# Designing an antibody against a PemK/MazF family toxin

The target is a type II toxin-antitoxin system toxin of the PemK/MazF family, from Phascolarctobacterium. The site combines a helical stretch with neighbouring loops, and the binder is an antibody Fv.

Target sequence: MVIKKWQIYTLNLNPVIGSEQSGTRPAIVVSSNSVNHLHQVTILPITSVKTVNPTIYPNEVYLPKEASHLSKDSIVLAHQIRTIDKRRLMTFVGTLTDEKLTAQITEAIAYQLGE

Starting design: VH: QVQLTESGPGLVAPSQSLSITCTVSGFPLIMYNIHWVRQPPGKGLEWLVVIKNSGRKIYNSALKSRLSISKDNSKSQVFLKMNSLQTDDTAMYYCARGKLLGYWGQGTTLTVSS VL: DIELTQSPATLSVTPGDSVSLSCRASQSIKFYLHWYQQKSHESPRLLIKYADDLLSGIPSRFSGSGSGTDFTLSINSVETEDFGMYFCQQSKSSRLTFGGGTKLEIK

A model of the two together, with the target as the first chain:
């Protein structure tokens, strides 16, 4: 299976500890394709929007369902960045191709890392 | 509700220093970037500096030698200092929040005059 | 630093007219171009981010287009509340710059 940057998969994040994002949920691959052929990939978990007009923090990105191929409008969580074994990946959902959204996700990762 | 409020001396003599404060409320300062932007009377906007959430600072290259920025997260305050003021530093000074300048204060006027 | 040149400097129109404001960058800034409105005695207000993304609460008569070096803000059927200054701003560089502005005034 070829895993590429900006692909969205469902995956199981368990086991986890504390406030780490858990459970089976969508995530977006943010690691470089030059390393995605190895055993591990780096992902950001995605959570569904739960309220009208949610607060989007600088380390988060609003992700419209039309751009994500998900059933709901969602939030990408750069503060939950995680490198995982590819065996955690389950179902391919789609690829994020909107360059303005991928730029915003890159900026949210930089924010999380203090860049 | 997000608010930013600038406060400063109003009138300063040439060659003196400016000190102005941006006081924020409705959000934790530690989580956001804060910018300073000025506007001379009847003229356009000039970006001055950002202090990032991390504490990193990026300055307008033409003004870098005269500017400094700092913040106190516990007081929700950002401080701008500008040295060696001249009459062409007369402007409205704004603080603004975000990666993009989505939230602005009302501004504070600085007049540099003898 | 990246320079932004706005034209025209002043645009005189009657309410109901449709207008276009130009912003040209000194080098490619891709889609990292944002538009602000400033009414008399007010702070600037972000209208459009990333060339063409309207912010929530901005009337649909506003639109943005362009990429690279040439960008346009369009207003379909100008209303009386639209008169004021319009500025473009780039975020391609970590050092932000604004254009010189276009004044939209009543004819």
């Amino acid at each position: 299976m070829v895993i590429k940057k900006w692909q969205i998969y469902t995956l199981n994040l368990n086991p986890v500890i504390g406030s780490e994002q858990s459970g089976t949920r969508p995530a977006i691959v943010v690691s470089s394709n030059s390393v995605n052929h190895l055993h591990q990939v780096t992902i950001l978990p995605i959570t569904s929007v739960k309220t009208v007009n949610p607060t989007i923090y600088p380390n988060e990105v609003y992700l419209p369902k039309e751009a994500s191929h998900l059933s709901k409008d969602s939030i990408v969580l750069a503060h939950q960045i995680r490198t995982i074994d590819k065996r955690r990946l389950m179902t391919f959902v789609g690829t994020l191709t909107d360059e303005k959204l991928t730029a915003q996700i890159t900026e949210a990762i930089a924010y999380q890392l203090g860049e | 509700q997000v608010q930013l409020t600038e406060s400063g001396p109003g009138l300063v003599a040439p060659s003196q220093s400016l000190s102005i404060t941006c006081t924020v409320s409705g959000f934790p300062l530690i989580m956001y970037n804060i910018h300073w932007v000025r506007q001379p009377p009847g003229k356009g906007l000039e970006w001055l500096v950002v202090i990032k959430n991390s504490g990193r600072k990026i300055y307008n290259s033409a003004l870098k030698s005269r500017l400094s920025i700092s913040k106190d997260n516990s007081k929700s305050q950002v401080f701008l200092k500008m040295n060696s003021l001249q009459t062409d530093d007369t402007a409205m000074y704004y603080c603004a929040r975000g990666k993009l300048l989505g939230y602005w204060g009302q501004g504070t006027t600085l007049t540099v005059s003898s | 630093d990246i320079e932004l040149t706005q034209s025209p400097a002043t645009l005189s129109v009657t309410p109901g007219d449709s207008v276009s404001l130009s912003c040209r960058a000194s080098q490619s800034i891709k889609f990292y171009l944002h538009w602000y409105q400033q009414k008399s005695h007010e702070s600037p207000r972000l209208l459009i981010k990333y060339a063409d993304d309207l912010l929530s609460g901005i009337p649909s008569r506003f639109s943005g287009s362009g990429s690279g070096t040439d960008f346009t803000l369009s207003i379909n059927s100008v209303e009386t509340e639209d008169f004021g200054m319009y500025f473009c701003q780039q975020s391609k560089s970590s050092r932000l710059t604004f254009g010189g502005g276009t004044k939209l005034e009543i004819k």

Numbering is sequential along each chain. The target's helix presents Glu99, Lys100, Ala103, Gln104, Glu107 and Tyr111, while its loops supply Tyr57, Pro58, Gly114 and Glu115.

All structures and binding outcomes here are computed, not measured. Each step is compared with the baseline, the best design so far.

## 1. Light-chain position 50

Light-chain Tyr50 packs against the target's Lys100 and Gln104 and hydrogen-bonds to Glu107. How does Tyr50Ile alter recognition of the target?

Predicted recognition worsens. Isoleucine keeps contact with Lys100, adding a backbone hydrogen bond, but loses Gln104 and Glu107, probably because it is shorter and lacks a hydroxyl. Tyrosine stays.

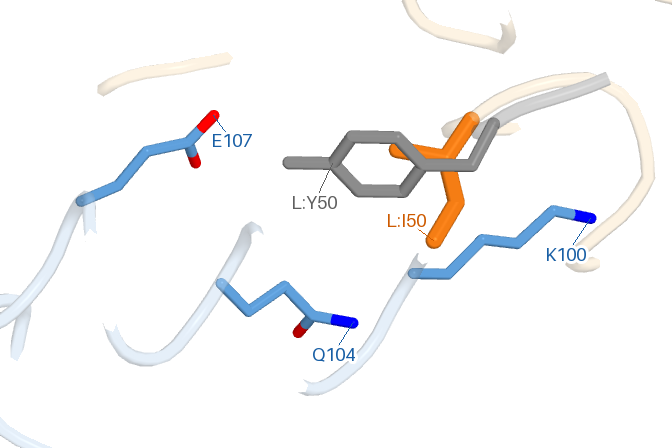
Light-chain Tyr50Ile, old side chain gray and new orange, with the target's Lys100, Gln104 and Glu107 in blue. The close-ups each come from a single predicted structure, whose polar contacts are dashed; a bond that most other predictions lack is treated as absent in the text.

## 2. Heavy-chain position 54

Heavy-chain Ser54 only grazes the target's Gly114. Which direction does binding move with Ser54Thr?

Predicted binding stays about flat. Threonine, with its extra methyl, packs against Gly114, but heavy-chain Lys52 loses its hydrogen bond to the target's Glu115 backbone. These effects may cancel, and the baseline stands.

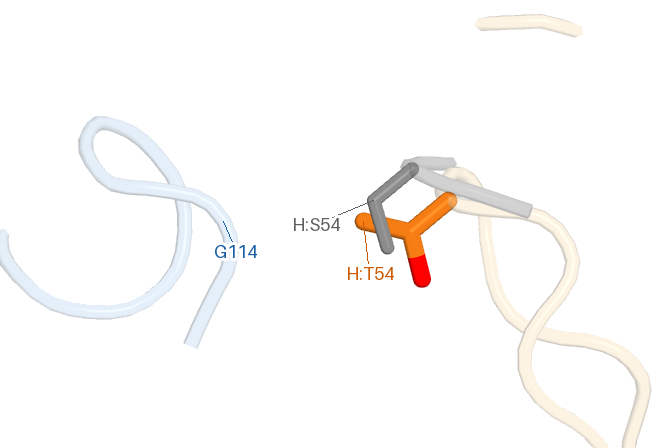
Heavy-chain Ser54Thr beside the target's Gly114.

## 3. Heavy-chain 54 and light-chain 31

Heavy-chain Ser54 lies near the target's Gly114, and light-chain Phe31 rests on its Glu99, Lys100 and Ala103. What consequence do Ser54Asp and Phe31Ser have for binding?

Binding is predicted to become far weaker, with no reliable docking. Serine cannot cover the ring's footprint, and aspartate may be repelled by Glu115. Either could be responsible, and neither is kept.

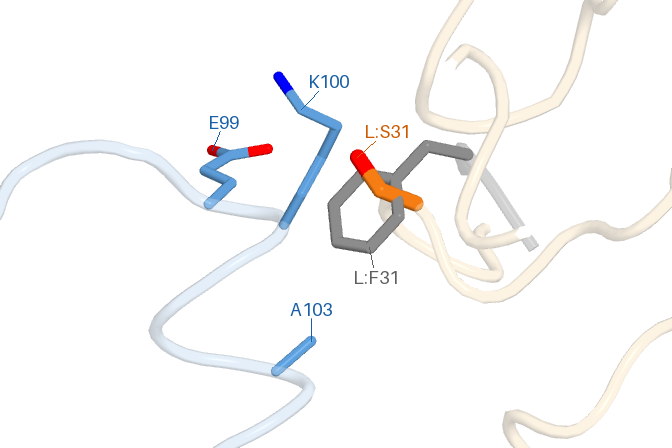
Light-chain Phe31Ser with the target's Glu99, Lys100 and Ala103.

## 4. Heavy-chain 31 and light-chain 49

Heavy-chain Met31 packs against the target's Tyr57 and makes a backbone hydrogen bond with Tyr111. Light-chain Lys49, in the framework, brushes the target's Gln104. How do Met31Phe and Lys49Tyr alter recognition?

Modelled recognition is essentially unchanged. Phenylalanine keeps the hydrogen bond but loses Tyr57, and the new tyrosine finds no lasting partner. Light-chain Tyr50 gains a backbone hydrogen bond with the target's Lys100, perhaps compensating. Neither swap is retained.

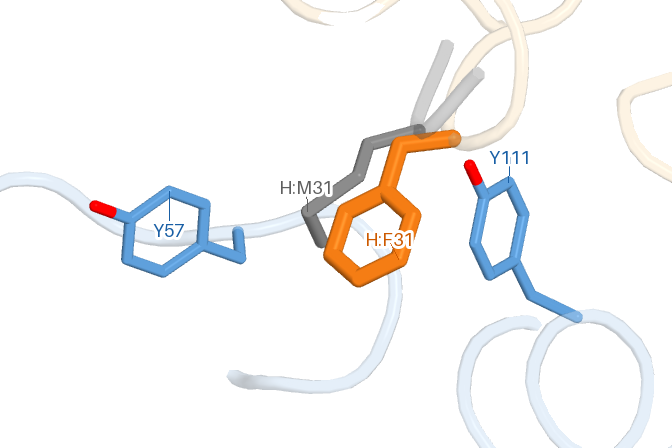
Heavy-chain Met31Phe with the target's Tyr57 and Tyr111.

## 5. Heavy-chain 53 and 54

Heavy-chain Asn53 packs against and hydrogen-bonds to the target's Tyr111, while Ser54 skims its Gly114. Which direction does binding move with Asn53His and Ser54Thr?

Upward, the prediction says, and both swaps enter the baseline. Histidine packs against Tyr111 and bonds to its backbone, and threonine meets Gly114. Light-chain Lys30 gains a salt bridge to the target's Glu99, while heavy-chain Lys52 loses its bond to Glu115 and light-chain Tyr32 eases off Ala103. Since Ser54Thr alone was neutral, histidine's polar ring probably brings the gain, alone or helped by threonine.

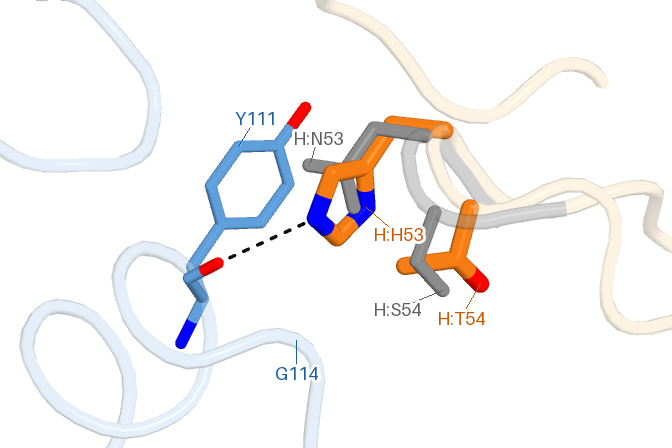
Heavy-chain Asn53His and Ser54Thr with the target's Tyr111 and Gly114.

## 6. Position 32 of both chains

Heavy-chain Tyr32 rests on the target's Pro58 and now makes a backbone hydrogen bond with Tyr111. Light-chain Tyr32 grazes the target's Ala103 and Glu107. What follows from heavy-chain Tyr32Leu with light-chain Tyr32Ser?

Predicted binding becomes much weaker, and the antibody has no dependable placement. Aromatic rings stack well on proline, so the heavy-chain loss is a plausible cause, though the swaps cannot be separated. Both tyrosines stay.

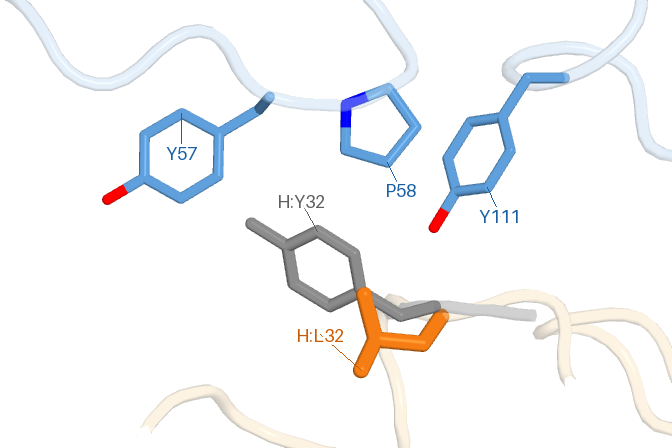
Heavy-chain Tyr32Leu with the target's Tyr57, Pro58 and Tyr111.

## 7. Heavy-chain position 32

How does Tyr32Ile alone, at the heavy-chain residue touching the target's Pro58 and Tyr111, alter recognition?

Computed recognition worsens, so the swap is dropped. Isoleucine holds no consistent contact. Heavy-chain Phe27 reaches the target's Tyr57 and light-chain Tyr32 regains Ala103, but heavy-chain Lys99 leaves Tyr111 and the bridge to Glu99 breaks. Greasiness alone apparently cannot replace tyrosine's flat ring.

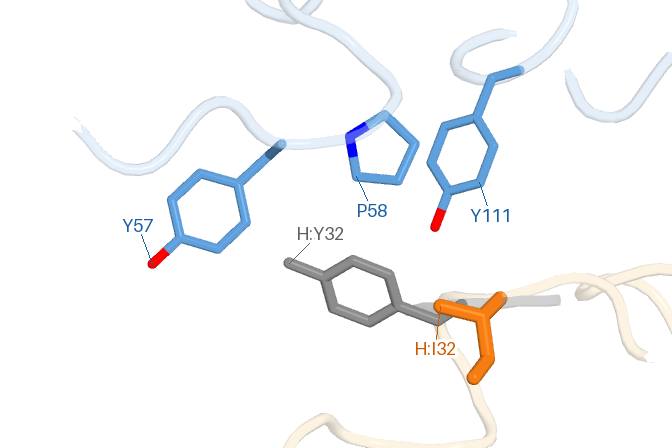
Heavy-chain Tyr32Ile with the target's Tyr57, Pro58 and Tyr111.

## 8. Heavy-chain 99 and light-chain 31

Heavy-chain Lys99 packs against the target's Pro58 and Tyr111 and bonds to the Pro58 backbone. Light-chain Phe31 covers the target's Glu99, Lys100 and Ala103. Where does binding move with Lys99Ile and Phe31Thr?

Sharply downward in the prediction, which yields no trustworthy arrangement. Isoleucine lacks lysine's reach and charge, and threonine offers much less surface than phenylalanine. Either loss could matter, and both swaps are discarded.

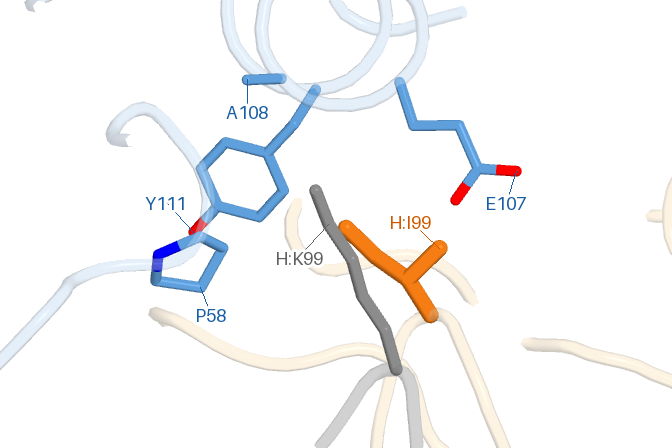
Heavy-chain Lys99Ile with the target's Pro58, Glu107, Ala108 and Tyr111.

## 9. Position 32 of both chains

Heavy-chain Tyr32 contacts the target's Pro58 and Tyr111, while light-chain Tyr32 skims its Ala103 and Glu107. What consequence does heavy-chain Tyr32Lys with light-chain Tyr32Phe have?

Binding is expected to become far weaker, and the docking is uncertain. The light chain loses only a hydroxyl, so suspicion falls on the charged lysine replacing the ring at Pro58, though this is unproven. The baseline holds.

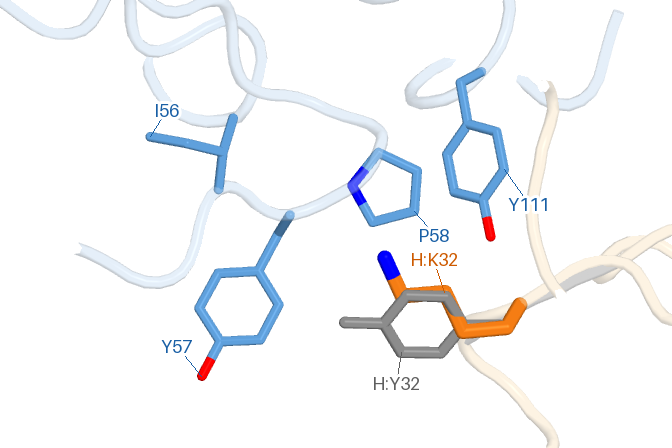
Heavy-chain Tyr32Lys, laid onto the baseline's pose, with the target's Ile56, Tyr57, Pro58 and Tyr111.

## 10. Heavy-chain position 33

Heavy-chain Asn33 makes only glancing contact with the target's Tyr111. How does Asn33Arg alter recognition?

Predicted recognition improves, and the swap joins the baseline. Arginine itself has no stable partner. Heavy-chain Met31 packs against the target's Tyr57, heavy-chain Lys99 shifts from Tyr111 to Glu107, and light-chain Lys30 loses its bridge to Glu99. The contacts do not clearly explain the gain, though positive charge may suit the nearby glutamates.

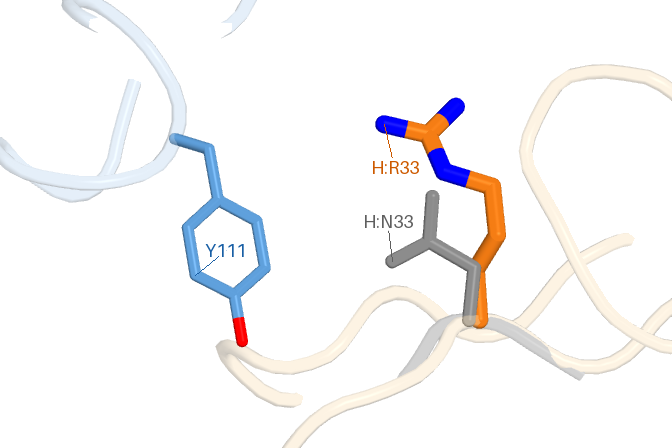
Heavy-chain Asn33Arg beside the target's Tyr111.

## 11. Heavy-chain 99 and light-chain 52

Heavy-chain Lys99 now packs against the target's Glu107, and light-chain Asp52 forms a salt bridge with its Lys100. Which direction does binding move with Lys99Arg and Asp52Ser?

Modelled binding moves upward, and both are carried forward. Arginine keeps the packing and adds a salt bridge to Glu107, while serine hydrogen-bonds to Lys100. Arginine's broad charged tip suits a carboxylate, and light-chain Asp53 still pairs with Lys100, which may make Asp52 dispensable. Neither swap can be credited alone.

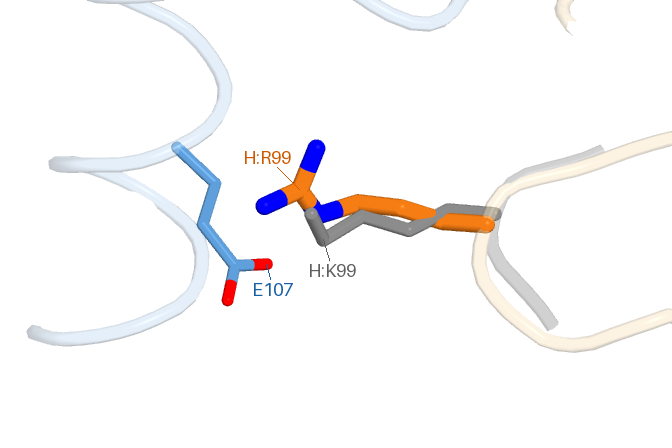
Heavy-chain Lys99Arg with the target's Glu107.

## 12. Heavy-chain 52 and light-chain 32

Heavy-chain Lys52 just brushes the target's Glu115, as light-chain Tyr32 does its Ala103 and Glu107. What do Lys52Ser and Tyr32Arg do to binding?

Predicted binding becomes weaker. Serine makes no lasting contact, while arginine forms a salt bridge with Glu107. That glutamate already pairs with heavy-chain Arg99, so another partner may add too little to repay losing the lysine and the ring. Neither swap stays.

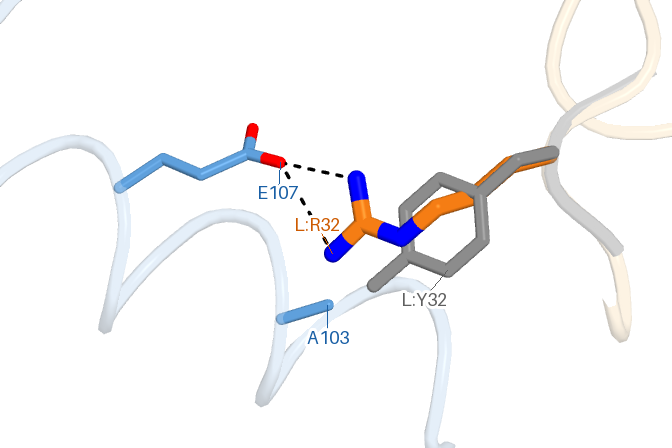
Light-chain Tyr32Arg with the target's Ala103 and Glu107.

## 13. Heavy-chain 99 and light-chain 52

Heavy-chain Arg99 packs and pairs with the target's Glu107, and light-chain Ser52 hydrogen-bonds to its Lys100. How do Arg99Leu and Ser52Glu alter recognition?

Recognition worsens in the model, and the baseline stands. Leucine keeps only the packing, while glutamate bridges to Lys100. Heavy-chain Arg33 takes over the Glu107 bridge, and heavy-chain Lys52 bonds to the Glu115 backbone. These gains apparently do not make up for placing a nonpolar group against a carboxylate, although the new glutamate could also be at fault.

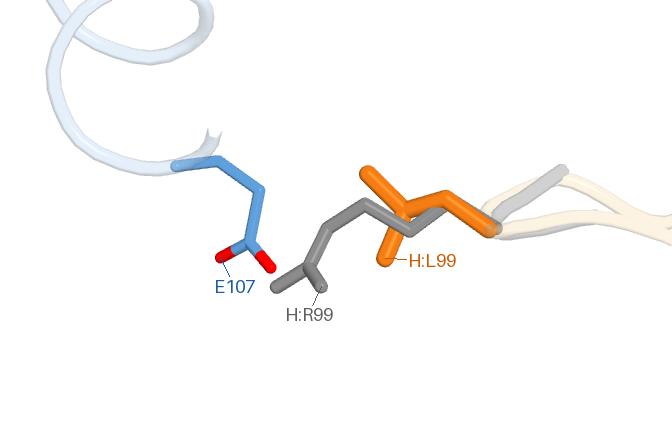
Heavy-chain Arg99Leu with the target's Glu107.

## 14. Position 32 of both chains

Heavy-chain Tyr32 sits on the target's Pro58, and light-chain Tyr32 lightly touches its Ala103 and Glu107. Which way does binding move with heavy-chain Tyr32Arg and light-chain Tyr32Thr?

Predicted binding falls steeply, leaving no credible docking. Arginine probably cannot reproduce the ring's fit on proline, and the light-chain ring may also lend structural support. Both swaps are rejected.

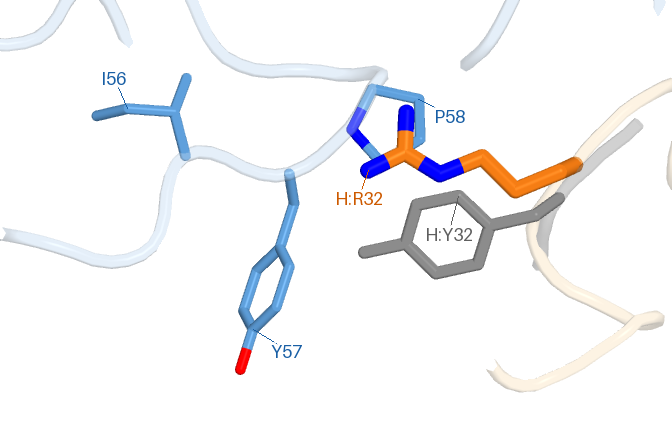
Heavy-chain Tyr32Arg with the target's Ile56, Tyr57 and Pro58.

## 15. Light-chain 31 and 53

Light-chain Phe31 lies across the target's Glu99, Lys100 and Ala103, and light-chain Asp53 forms a salt bridge with Lys100. What consequence do Phe31Tyr and Asp53Met have?

Computed binding becomes weaker, so neither is kept. Tyrosine preserves the ring's contacts, but methionine merely packs against Lys100. Light-chain Tyr50 and Ser52 also lose their hydrogen bonds to that lysine. New contacts with the target's Ala103, Glu107 and Glu115 seem unable to offset leaving its charge unpaired.

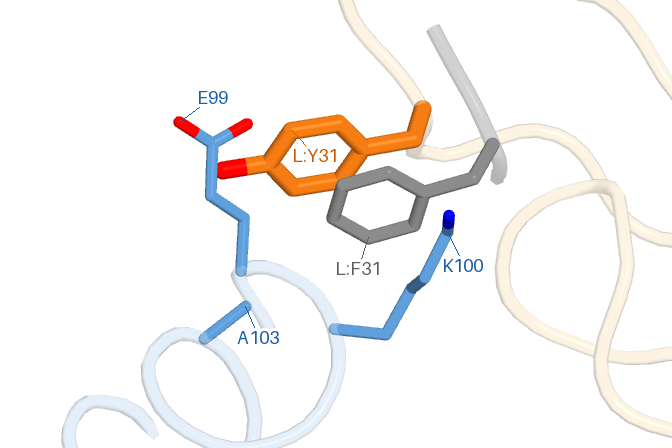
Light-chain Phe31Tyr with the target's Glu99, Lys100 and Ala103.

## 16. Heavy-chain 32 and light-chain 50

Heavy-chain Tyr32 rests on the target's Pro58. Light-chain Tyr50 packs against the target's Lys100 and Gln104, with a backbone hydrogen bond to Lys100. How do Tyr32Arg and Tyr50His alter recognition?

Predicted recognition worsens greatly, and the complex cannot be placed reliably. Each position has already suffered from losing its tyrosine alone, so both swaps may contribute. The baseline is unchanged.

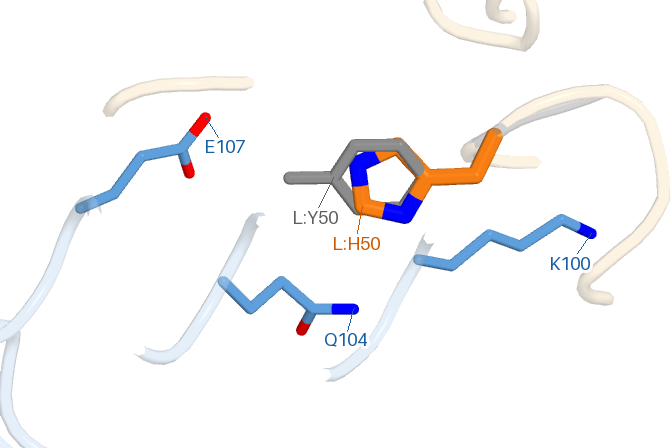
Light-chain Tyr50His, laid onto the baseline's pose, with the target's Lys100, Gln104 and Glu107.

## What this target wants

The best design comes from step 11 and carries heavy-chain Asn33Arg, Asn53His, Ser54Thr and Lys99Arg with light-chain Asp52Ser. It is predicted to bind far better than the start, through a confidently modelled interface.

Final design: VH: QVQLTESGPGLVAPSQSLSITCTVSGFPLIMYRIHWVRQPPGKGLEWLVVIKHTGRKIYNSALKSRLSISKDNSKSQVFLKMNSLQTDDTAMYYCARGRLLGYWGQGTTLTVSS VL: DIELTQSPATLSVTPGDSVSLSCRASQSIKFYLHWYQQKSHESPRLLIKYASDLLSGIPSRFSGSGSGTDFTLSINSVETEDFGMYFCQQSKSSRLTFGGGTKLEIK

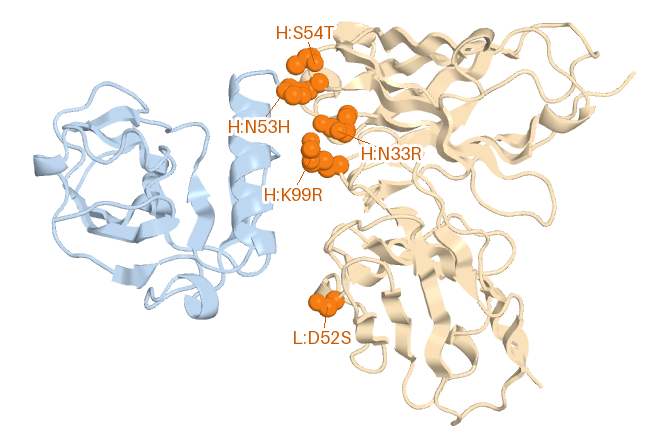
The final complex, with the target pale blue, the binder pale orange and side chains that differ from the start as orange spheres.

On the heavy chain, the predictions favor tyrosine at 32 against the target's Pro58, histidine at 53 against Tyr111 with threonine at 54 beside Gly114, and arginine at 99 paired with Glu107. Arginine at 33 helps for less obvious reasons. Methionine at 31 meets Tyr57, though that position seems more tolerant.

On the light chain, they favor surrounding the target's Lys100 with an aromatic ring at 31, tyrosine at 50, serine at 52 and aspartate at 53.

They argue most clearly against replacing heavy-chain Tyr32 or light-chain Tyr50. Evidence from paired swaps also discourages small residues at light-chain 31 and nonpolar ones at heavy-chain 99 or light-chain 53. Extra salt bridges are no guarantee of better predicted binding when they come at the cost of an existing ring or charge pair.